# Fitting a nanobody to a helix and strand surface of riboflavin synthase

The chemical problem at this site is to cover greasy side chains while satisfying the polar groups among them. The target, riboflavin synthase from a Planctomycetota bacterium, presents a partly hydrophobic helical stretch with exposed backbone, next to a strand and loop carrying opposite charges.

Target sequence: MFTGIVERTGVVETAVGTGGGLALRLGVMDGSSRVPWRDVELGESIGVNGACLTVVDFDNGEGSAAVSFDVVPESLEKTALGALRPGDSVNIERSLRAGDSFGGHYVTGHVDGTGEVVEMERQGDQVLFRISTLSGLIDQMLDKGSIAVDGVSLTIVQVNRAECWFSFAAIPHTLAWTTFGALSAGQAVNIETDAFGKWALHGLRLENDQPGGEGRQ

Starting nanobody sequence: QVQLQESGGGLEQPGGSLRLSCATSGVIDNGVFIGWYRQAPGKQRELVATFMSGGNTIYADFVEGRFTISRDNAKNTVYLQMNGLRPEDTAVYYCHALTVNRYSGDEYNYWGQGTQVTVSS

Modelled complex:
Amino acid sequence: MFTGIVERTGVVETAVGTGGGLALRLGVMDGSSRVPWRDVELGESIGVNGACLTVVDFDNGEGSAAVSFDVVPESLEKTALGALRPGDSVNIERSLRAGDSFGGHYVTGHVDGTGEVVEMERQGDQVLFRISTLSGLIDQMLDKGSIAVDGVSLTIVQVNRAECWFSFAAIPHTLAWTTFGALSAGQAVNIETDAFGKWALHGLRLENDQPGGEGRQ
Amino acid sequence: QVQLQESGGGLEQPGGSLRLSCATSGVIDNGVFIGWYRQAPGKQRELVATFMSGGNTIYADFVEGRFTISRDNAKNTVYLQMNGLRPEDTAVYYCHALTVNRYSGDEYNYWGQGTQVTVSS
């Protein structure tokens, strides 16, 4: 389980195709005194740009690790992980442990799809990002609702259903600690919609499928 | 402690060019923003252009491709190349940096003293 509170990044060391999958190795360093570093364990779940991946190999150092993952084809289809190259930075969140503070919102690490950064605008000390994506994901979003973008828990500022985009504001803390300080227009991001939006859409589909039911939008 | 010193302002004709410089004392590692603001007489200070922490840039809409922000890390200097100057570009131009303390999360804003740019009408 994850919270979408991201306070560290990792760097891609290798990214090698494996017959439809991807063998991914990351260098991960201690990024904050608020989240104490602990040794990586085999079989541990780690959020990598919001995708829940299982550690298959590791090499622990002092306040760091090199960590390997096998990314299956289904995950590559749903995420932007296939575009990663050596030297790229990624958001890292380790699974919650007993006694950890819970902020953000419930983040499963099961990415629903991708979006593209189409605009960034400085608003005071914040940056407003506009993300385009598929209508199927947009339909699950609400103004002021929660969303995870590259594993970062964010509040939606606006949803535009006709043009298929949503926006959020990144505060300086988010820009400093996550990949968002380095995002550019045209880059792909991973999206996980909030569970509430999924339930609402599921209820509408069931209503529309009933005999004699009205189609509703 | 970060200190910022602007230079390169002056008087110019419409359509002319100026290059502003911002020398930084010390190293601004992992700063969130470093760039330029301006303040015209009787108006509020407004963003012109900034680098983000990853090196990508944001420009205000009024720039319309006329200005270019750049950086020389070896000289600890940030530049604003201003082309196609207009009378409405007349303002005091300020260098600005915003940093976030790694442990406390406190935000720190740093401003230079400003350099005057005047474009004759």

All structures and outcomes here come from computational prediction, with no experimental check. Numbering is sequential along each chain and follows no antibody scheme.

The target's helical stretch runs from Pro172 to Ala182, and the neighboring patch includes Arg122, Asp125 and Val127. The binder's Phe33, in CDR1, bridges the two by touching all three patch residues and the helix's Leu175. CDR2 lies at the Gly181 end of the helix, and CDR3 near Pro172. Each step is compared with the baseline, meaning the best design so far.

## CDR2 and the end of the helix

The modeled complex in step 1 suggests that changing serine 53 to isoleucine and glycine 54 to glutamate loosens binding. The binder's Ser53 hydrogen bonds to the backbone of target Leu175 and Gly181, and Gly54 makes a backbone-to-backbone bond with Gly181. Ile53 instead rests against target Ala176 and Gly181, and Glu54 against Ala182, while binder Met52 loses Gly181. Trading hydrogen bonds for shallow packing probably costs more than binder Asn56 recovers through new bonds to target Ala182 and Ser184.

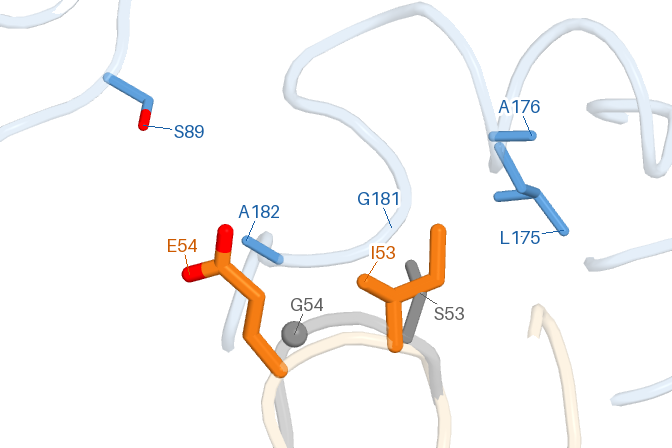
Serine 53 to isoleucine and glycine 54 to glutamate near target Leu175, Ala176, Gly181 and Ala182, with old side chains gray, new ones orange and target residues blue. Only one of the repeated predictions is pictured each time, with dashes for its possible hydrogen bonds; a bond that most other predictions lack is treated as absent in the text.

If step 2 changes only serine 53 to lysine, the binder is predicted to bind more strongly. Lys53 gives up serine's bonds but hydrogen bonds to the backbone of target Ala176 and lies against Ala176 and Gly181. Lysine plausibly suits this spot because it offers both a hydrocarbon stem and a donor for exposed carbonyls. Binder Asn56 again gains bonds to target Ala182 and Ser184. Lys53 joins the baseline.

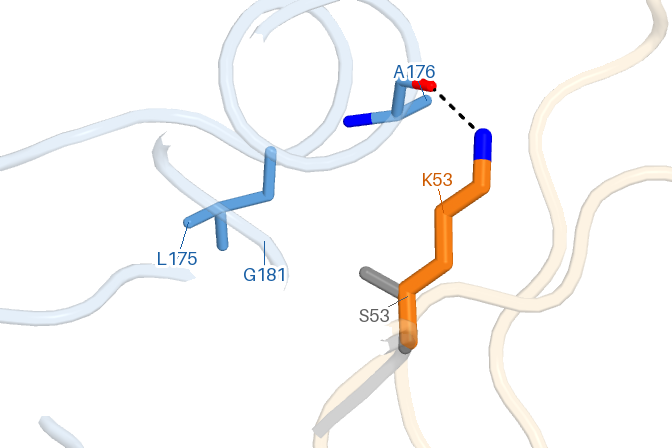
Serine 53 to lysine, with target Leu175, Ala176 and Gly181.

Predicted binding after step 3, which combines lysine 53 to serine, leucine 98 to valine and asparagine 109 to histidine, is much weaker. Ser53 only grazes the helix, losing lysine's bond to target Ala176. In CDR3, the shorter Val98 keeps target Pro172 but leaves Asp125, and His109 is as marginal against Asp125 as asparagine is. The reversal at 53 likely contributes, though the loss cannot be divided among the three.

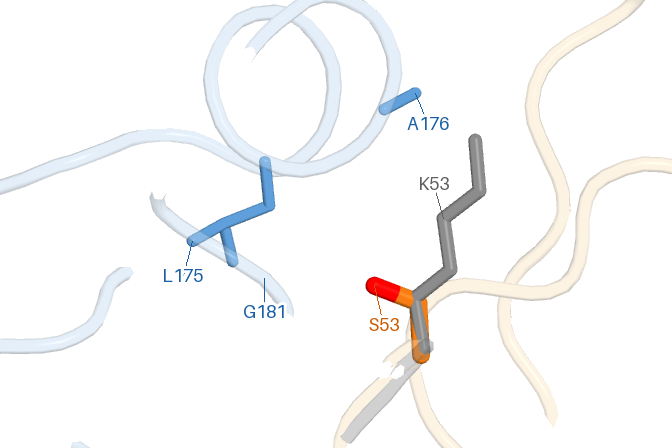
Lysine 53 to serine, with target Leu175, Ala176 and Gly181.

Incorporating lysine 53 to alanine, isoleucine 58 to leucine and leucine 98 to glutamine in step 4 is expected to reduce affinity sharply. Ala53 has no side-chain donor for target Ala176. Leu58 keeps target Arg122 but loses Val127, and polar Gln98 only skims Asp125 and Pro172, where leucine sits snugly. The interface thins in several places, so no single substitution takes the blame.

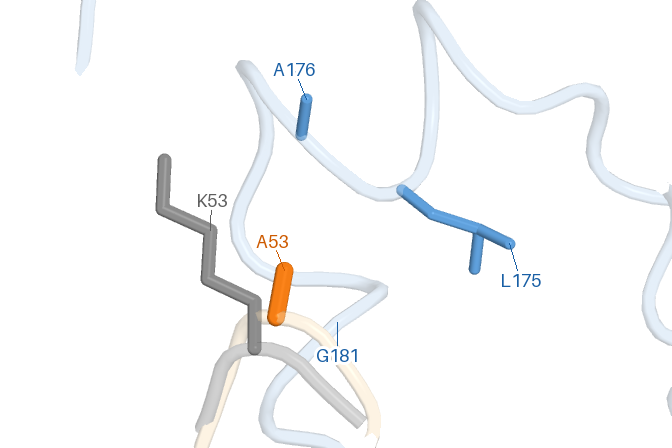
Lysine 53 to alanine, with target Leu175, Ala176 and Gly181.

In step 5, asparagine 56 to glycine with asparagine 109 to histidine leaves the modeled binder about as sticky as the baseline. Asn56's hydrogen bonds to target Ala182, Leu183 and Ser184 give way to a backbone bond between Gly56 and target Gly181, while His109 now bonds to target Asp125. Gains and losses may cancel, and the baseline stays.

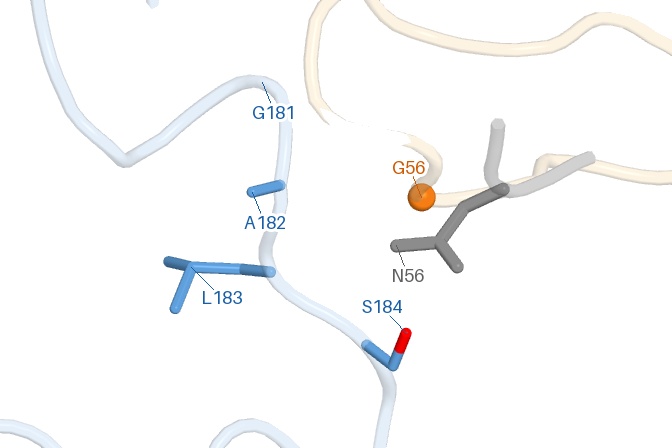
Asparagine 56 to glycine, with target Gly181, Ala182, Leu183 and Ser184.

## CDR1, CDR3 and the charged patch

If we introduce asparagine 30 to tyrosine, isoleucine 58 to proline and glutamate 107 to arginine in step 6, the prediction is far looser binding. No reliable bound arrangement emerges, so the new contacts are unknown. In the baseline, Asn30 touches target Trp177, Ile58 covers Arg122 and Val127, and Glu107 sits near the similarly charged Asp125. Arginine looks sensible there, but proline may distort the binder's strand and mask any benefit.

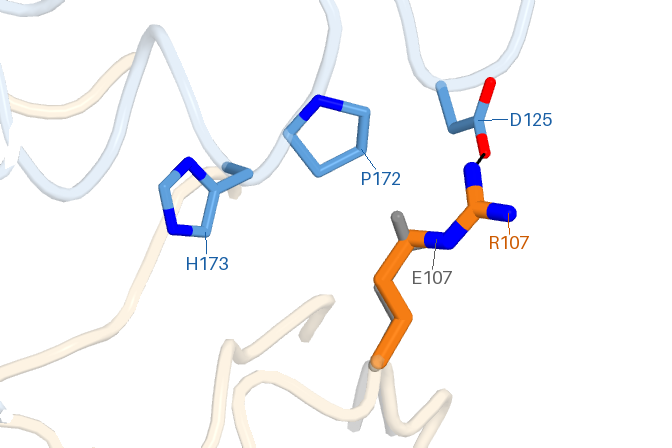
Glutamate 107 to arginine, with target Asp125, Pro172 and His173.

For step 7, the model suggests that isoleucine 28 to threonine leaves binding essentially unchanged. Neither side chain makes lasting contact with the target, which probably explains why added polarity at this CDR1 position matters so little. Ile28 stays.

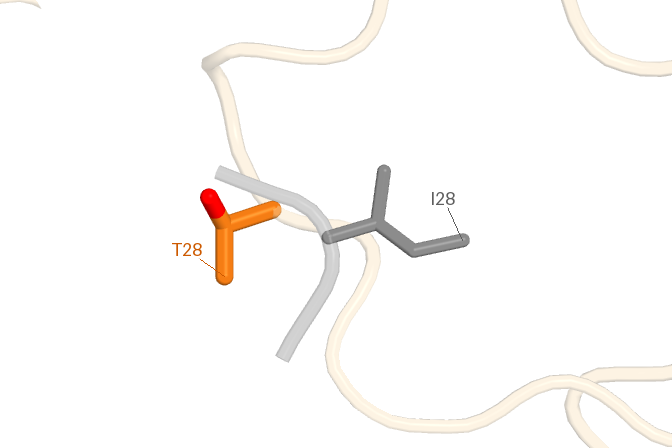
Isoleucine 28 to threonine, with no target residue near enough to draw.

With glycine 54 to lysine and leucine 98 to arginine in step 8, the binder is expected to bind much less strongly. The model cannot place this variant with confidence. A side chain at 54 may disturb the close backbone approach to target Gly181, and arginine may be too large for leucine's place against target Asp125 and Pro172, despite the attractive charge.

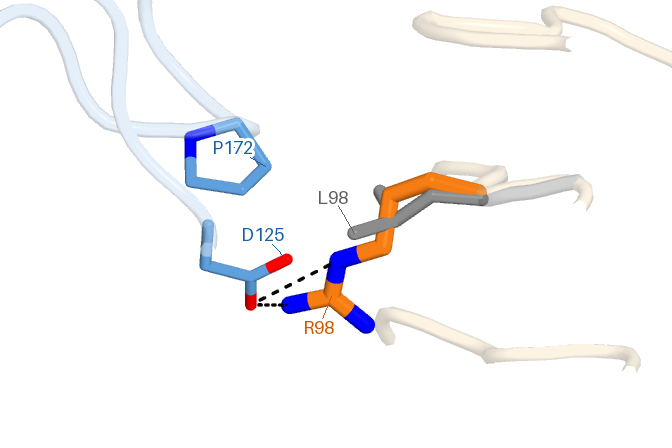
Leucine 98 to arginine, with target Asp125 and Pro172.

Computed binding after phenylalanine 33 to arginine, glycine 54 to aspartate and serine 104 to isoleucine in step 9 is far weaker. Again there is no dependable complex to inspect. Ser104 only brushes target Arg34, so suspicion falls on the other two. Arg33 replaces the bridging ring with a positive charge where target Arg122, Val127 and Leu175 lie, and Asp54 adds bulk and charge beside the target's backbone.

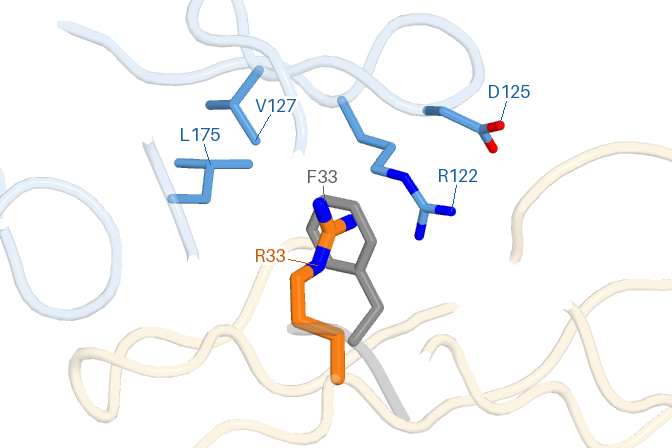
Phenylalanine 33 to arginine, with the variant overlaid on the earlier design's pose near target Arg122, Asp125, Val127 and Leu175.

## Along the helix and its edges

Incorporating methionine 52 to threonine in step 10 is predicted to reduce affinity. Met52 leans on target Gly181, whereas Thr52 hydrogen bonds to its backbone. Binder Lys53 also gains a backbone bond there but stops packing against target Ala176. Since this substitution comes alone, it suggests that methionine's long nonpolar side chain is worth more here than the added hydrogen bonds.

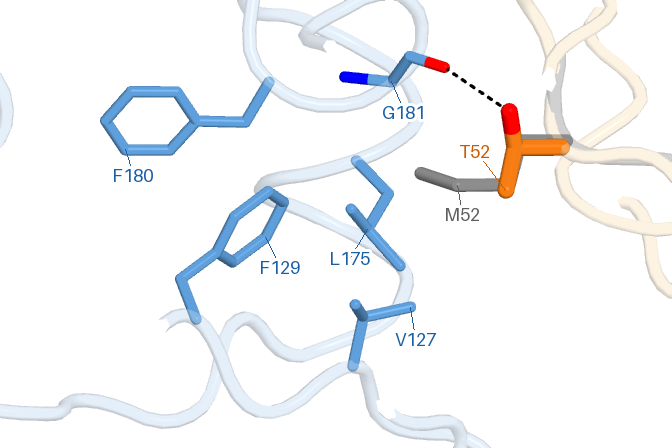
Methionine 52 to threonine, with target Val127, Phe129, Leu175, Phe180 and Gly181.

In step 11, tyrosine 103 to asparagine makes the binder no more or less sticky in the model. The tyrosine rests on the target's Ser33, and asparagine hydrogen bonds to the same residue. This peripheral contact seems to accept either chemistry, and Tyr103 is kept.

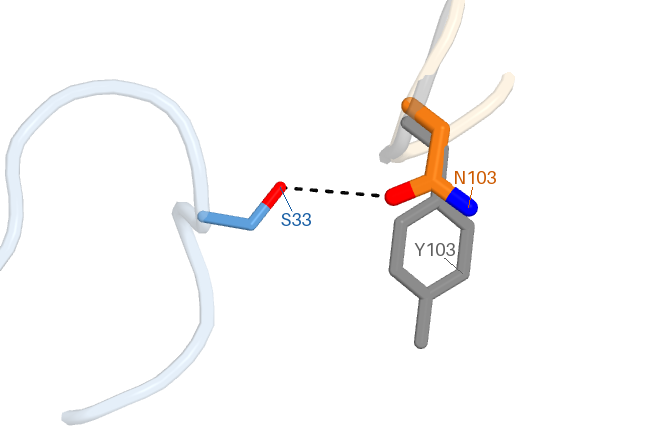
Tyrosine 103 to asparagine, with target Ser33.

If we introduce asparagine 30 to valine, valine 32 to tyrosine and glycine 54 to phenylalanine in step 12, we expect much looser binding. No trustworthy pose results. The baseline's Val32 fits against target Leu175 and Ala176, and Gly54 meets Gly181, so rings at either position could crowd the helix. The effect of replacing Asn30 beside target Trp177 cannot be separated out.

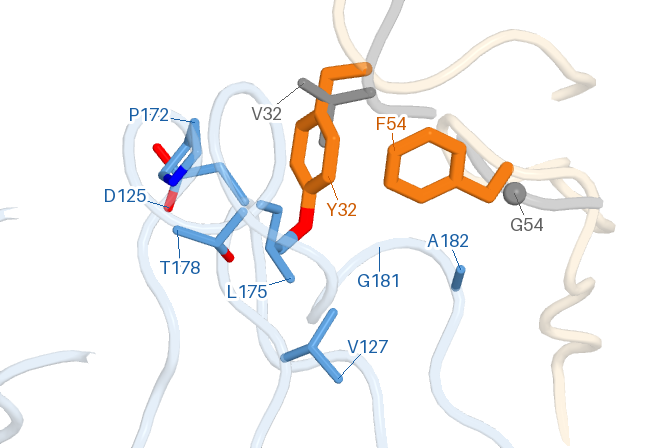
Glycine 54 to phenylalanine and valine 32 to tyrosine, with target residues including Pro172, Leu175, Thr178 and Gly181.

The modeled complex in step 13 suggests that asparagine 30 to arginine, lysine 53 to alanine and asparagine 109 to aspartate together leave binding about the same. Arg30 keeps target Trp177 and reaches Ala176, Ala53 loses lysine's hold on Ala176, and Asp109 puts a negative charge near target Asp125. Arg30 may offset the two apparent costs, so Lys53 looks helpful without being indispensable. None of these is carried forward.

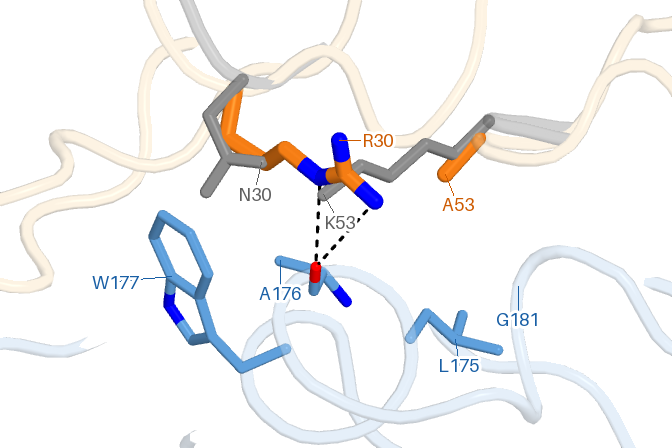
Lysine 53 to alanine and asparagine 30 to arginine, with target Leu175, Ala176, Trp177 and Gly181.

If step 14 changes methionine 52 to threonine and lysine 53 to phenylalanine, the binder is predicted to bind far less strongly. Thr52 touches and hydrogen bonds to target Gly181, but Phe53 finds no stable contact, and binder Asn56 loses its bond to target Ala182. The drop exceeds that of Thr52 alone, suggesting that a rigid ring cannot replace lysine's flexible stem and polar tip.

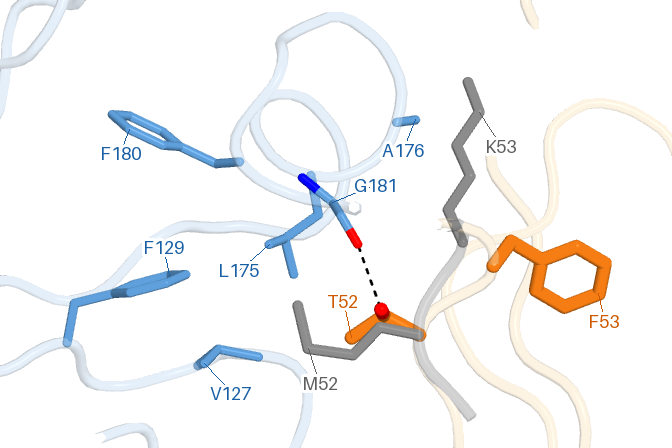
Methionine 52 to threonine and lysine 53 to phenylalanine, with target residues including Leu175, Ala176, Phe180 and Gly181.

## Around Gly181, Arg122 and Asp125

Predicted binding after asparagine 56 to glycine and glutamate 107 to threonine in step 15 is stronger. Gly56 again swaps asparagine's bonds for a backbone bond to target Gly181. Thr107 keeps glutamate's contact with target Pro172 without bringing a negative charge near Asp125. Because Gly56 gives no net gain in step 5, relief of repulsion is the likelier cause, although neither substitution is tested alone. Both enter the baseline.

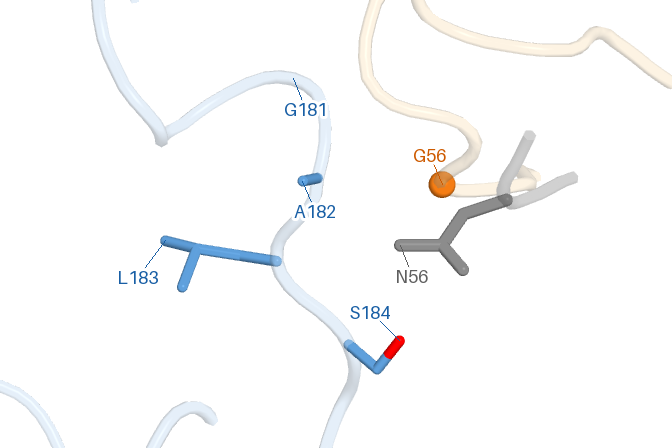
Asparagine 56 to glycine, with target Gly181, Ala182, Leu183 and Ser184.

Incorporating valine 32 to threonine and isoleucine 58 to leucine in step 16 is expected to reduce affinity. Thr32 keeps target Pro172 and Leu175 and adds a hydrogen bond to Pro172's backbone, while Leu58 keeps Arg122 and Val127 and adds Met120. These apparent gains do not explain the result. Binder Gly54 loses its bond to target Gly181, and burying a hydroxyl at 32 may also carry a cost.

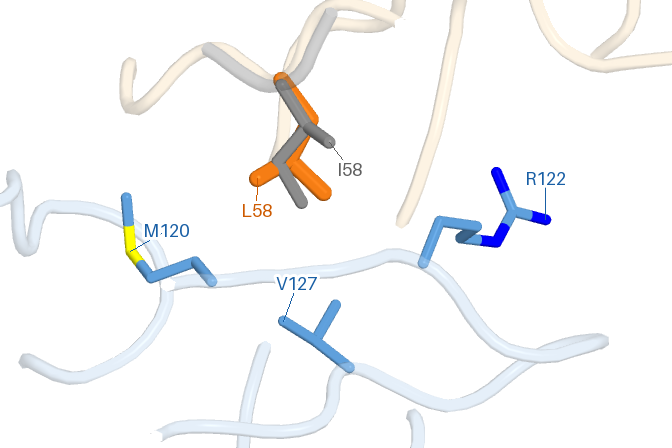
Isoleucine 58 to leucine, with target Met120, Arg122 and Val127.

In step 17, glycine 31 to isoleucine, leucine 98 to valine and asparagine 109 to histidine render the modeled binder stickier. Position 31 has no lasting target contact before or after, and Val98 gives up leucine's packing, only brushing target Arg122 and Asp125. His109, however, hydrogen bonds to Asp125. Binder Val32 regains target Ala176 and Met52 reaches Val127, while Tyr37 loses its bond to Arg122. Val98 and His109 also appear in the much weaker step 3, so their value may depend on their surroundings, or Ile31 may help by shaping CDR1. All three are kept.

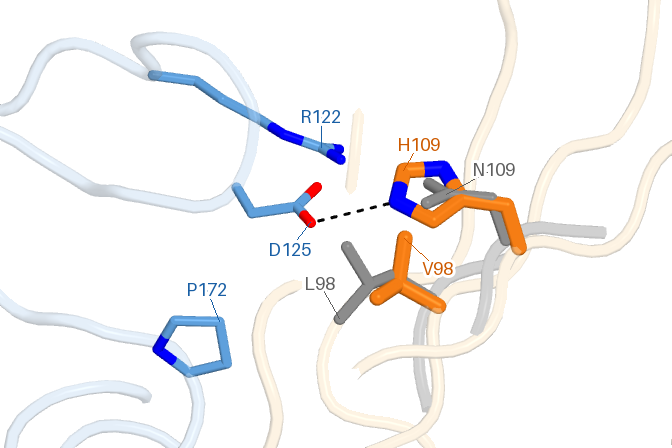
Leucine 98 to valine and asparagine 109 to histidine, with target Arg122, Asp125 and Pro172.

## The interface as a whole

The best design is the one from step 17, carrying Ile31, Lys53, Gly56, Val98, Thr107 and His109. It has a confidently modeled interface and is predicted to bind far better than the starting nanobody.

Final sequence: QVQLQESGGGLEQPGGSLRLSCATSGVIDNIVFIGWYRQAPGKQRELVATFMKGGGTIYADFVEGRFTISRDNAKNTVYLQMNGLRPEDTAVYYCHAVTVNRYSGDTYHYWGQGTQVTVSS

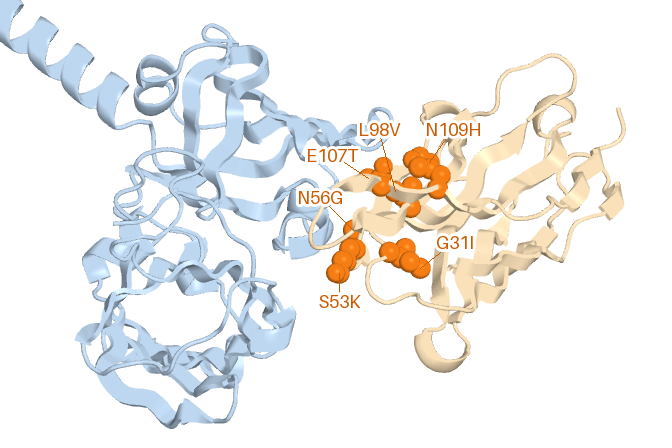
The final complex, with the target pale blue, the binder pale orange and side chains that differ from the start as orange spheres.

The predictions favor a nonpolar center, with binder Phe33 bridging target Arg122, Val127 and Leu175, compact Val32 against the helix, Met52 on Val127 and Gly181, and Ile58 over the strand. Binder Tyr37, Leu47 and Thr50 also surround target Arg122, while Val100 and Arg102 cover Trp177. At the helix end, the favored features are a long, flexible donor at binder position 53 and room for a close backbone approach, here with glycines at 54 and 56. Beside target Asp125, the favored design places hydrogen-bonding partners without negative charge, Thr107 and His109.

The predictions disfavor threonine at 52 and a ring at 53. Every variant that replaces Gly54, Phe33, Val32 or Ile58, or puts glutamine or arginine at 98, also fares worse, though always alongside other substitutions. Positions 28 and 103 appear more forgiving. Above all, the models caution against giving up nonpolar packing just to add a hydrogen bond.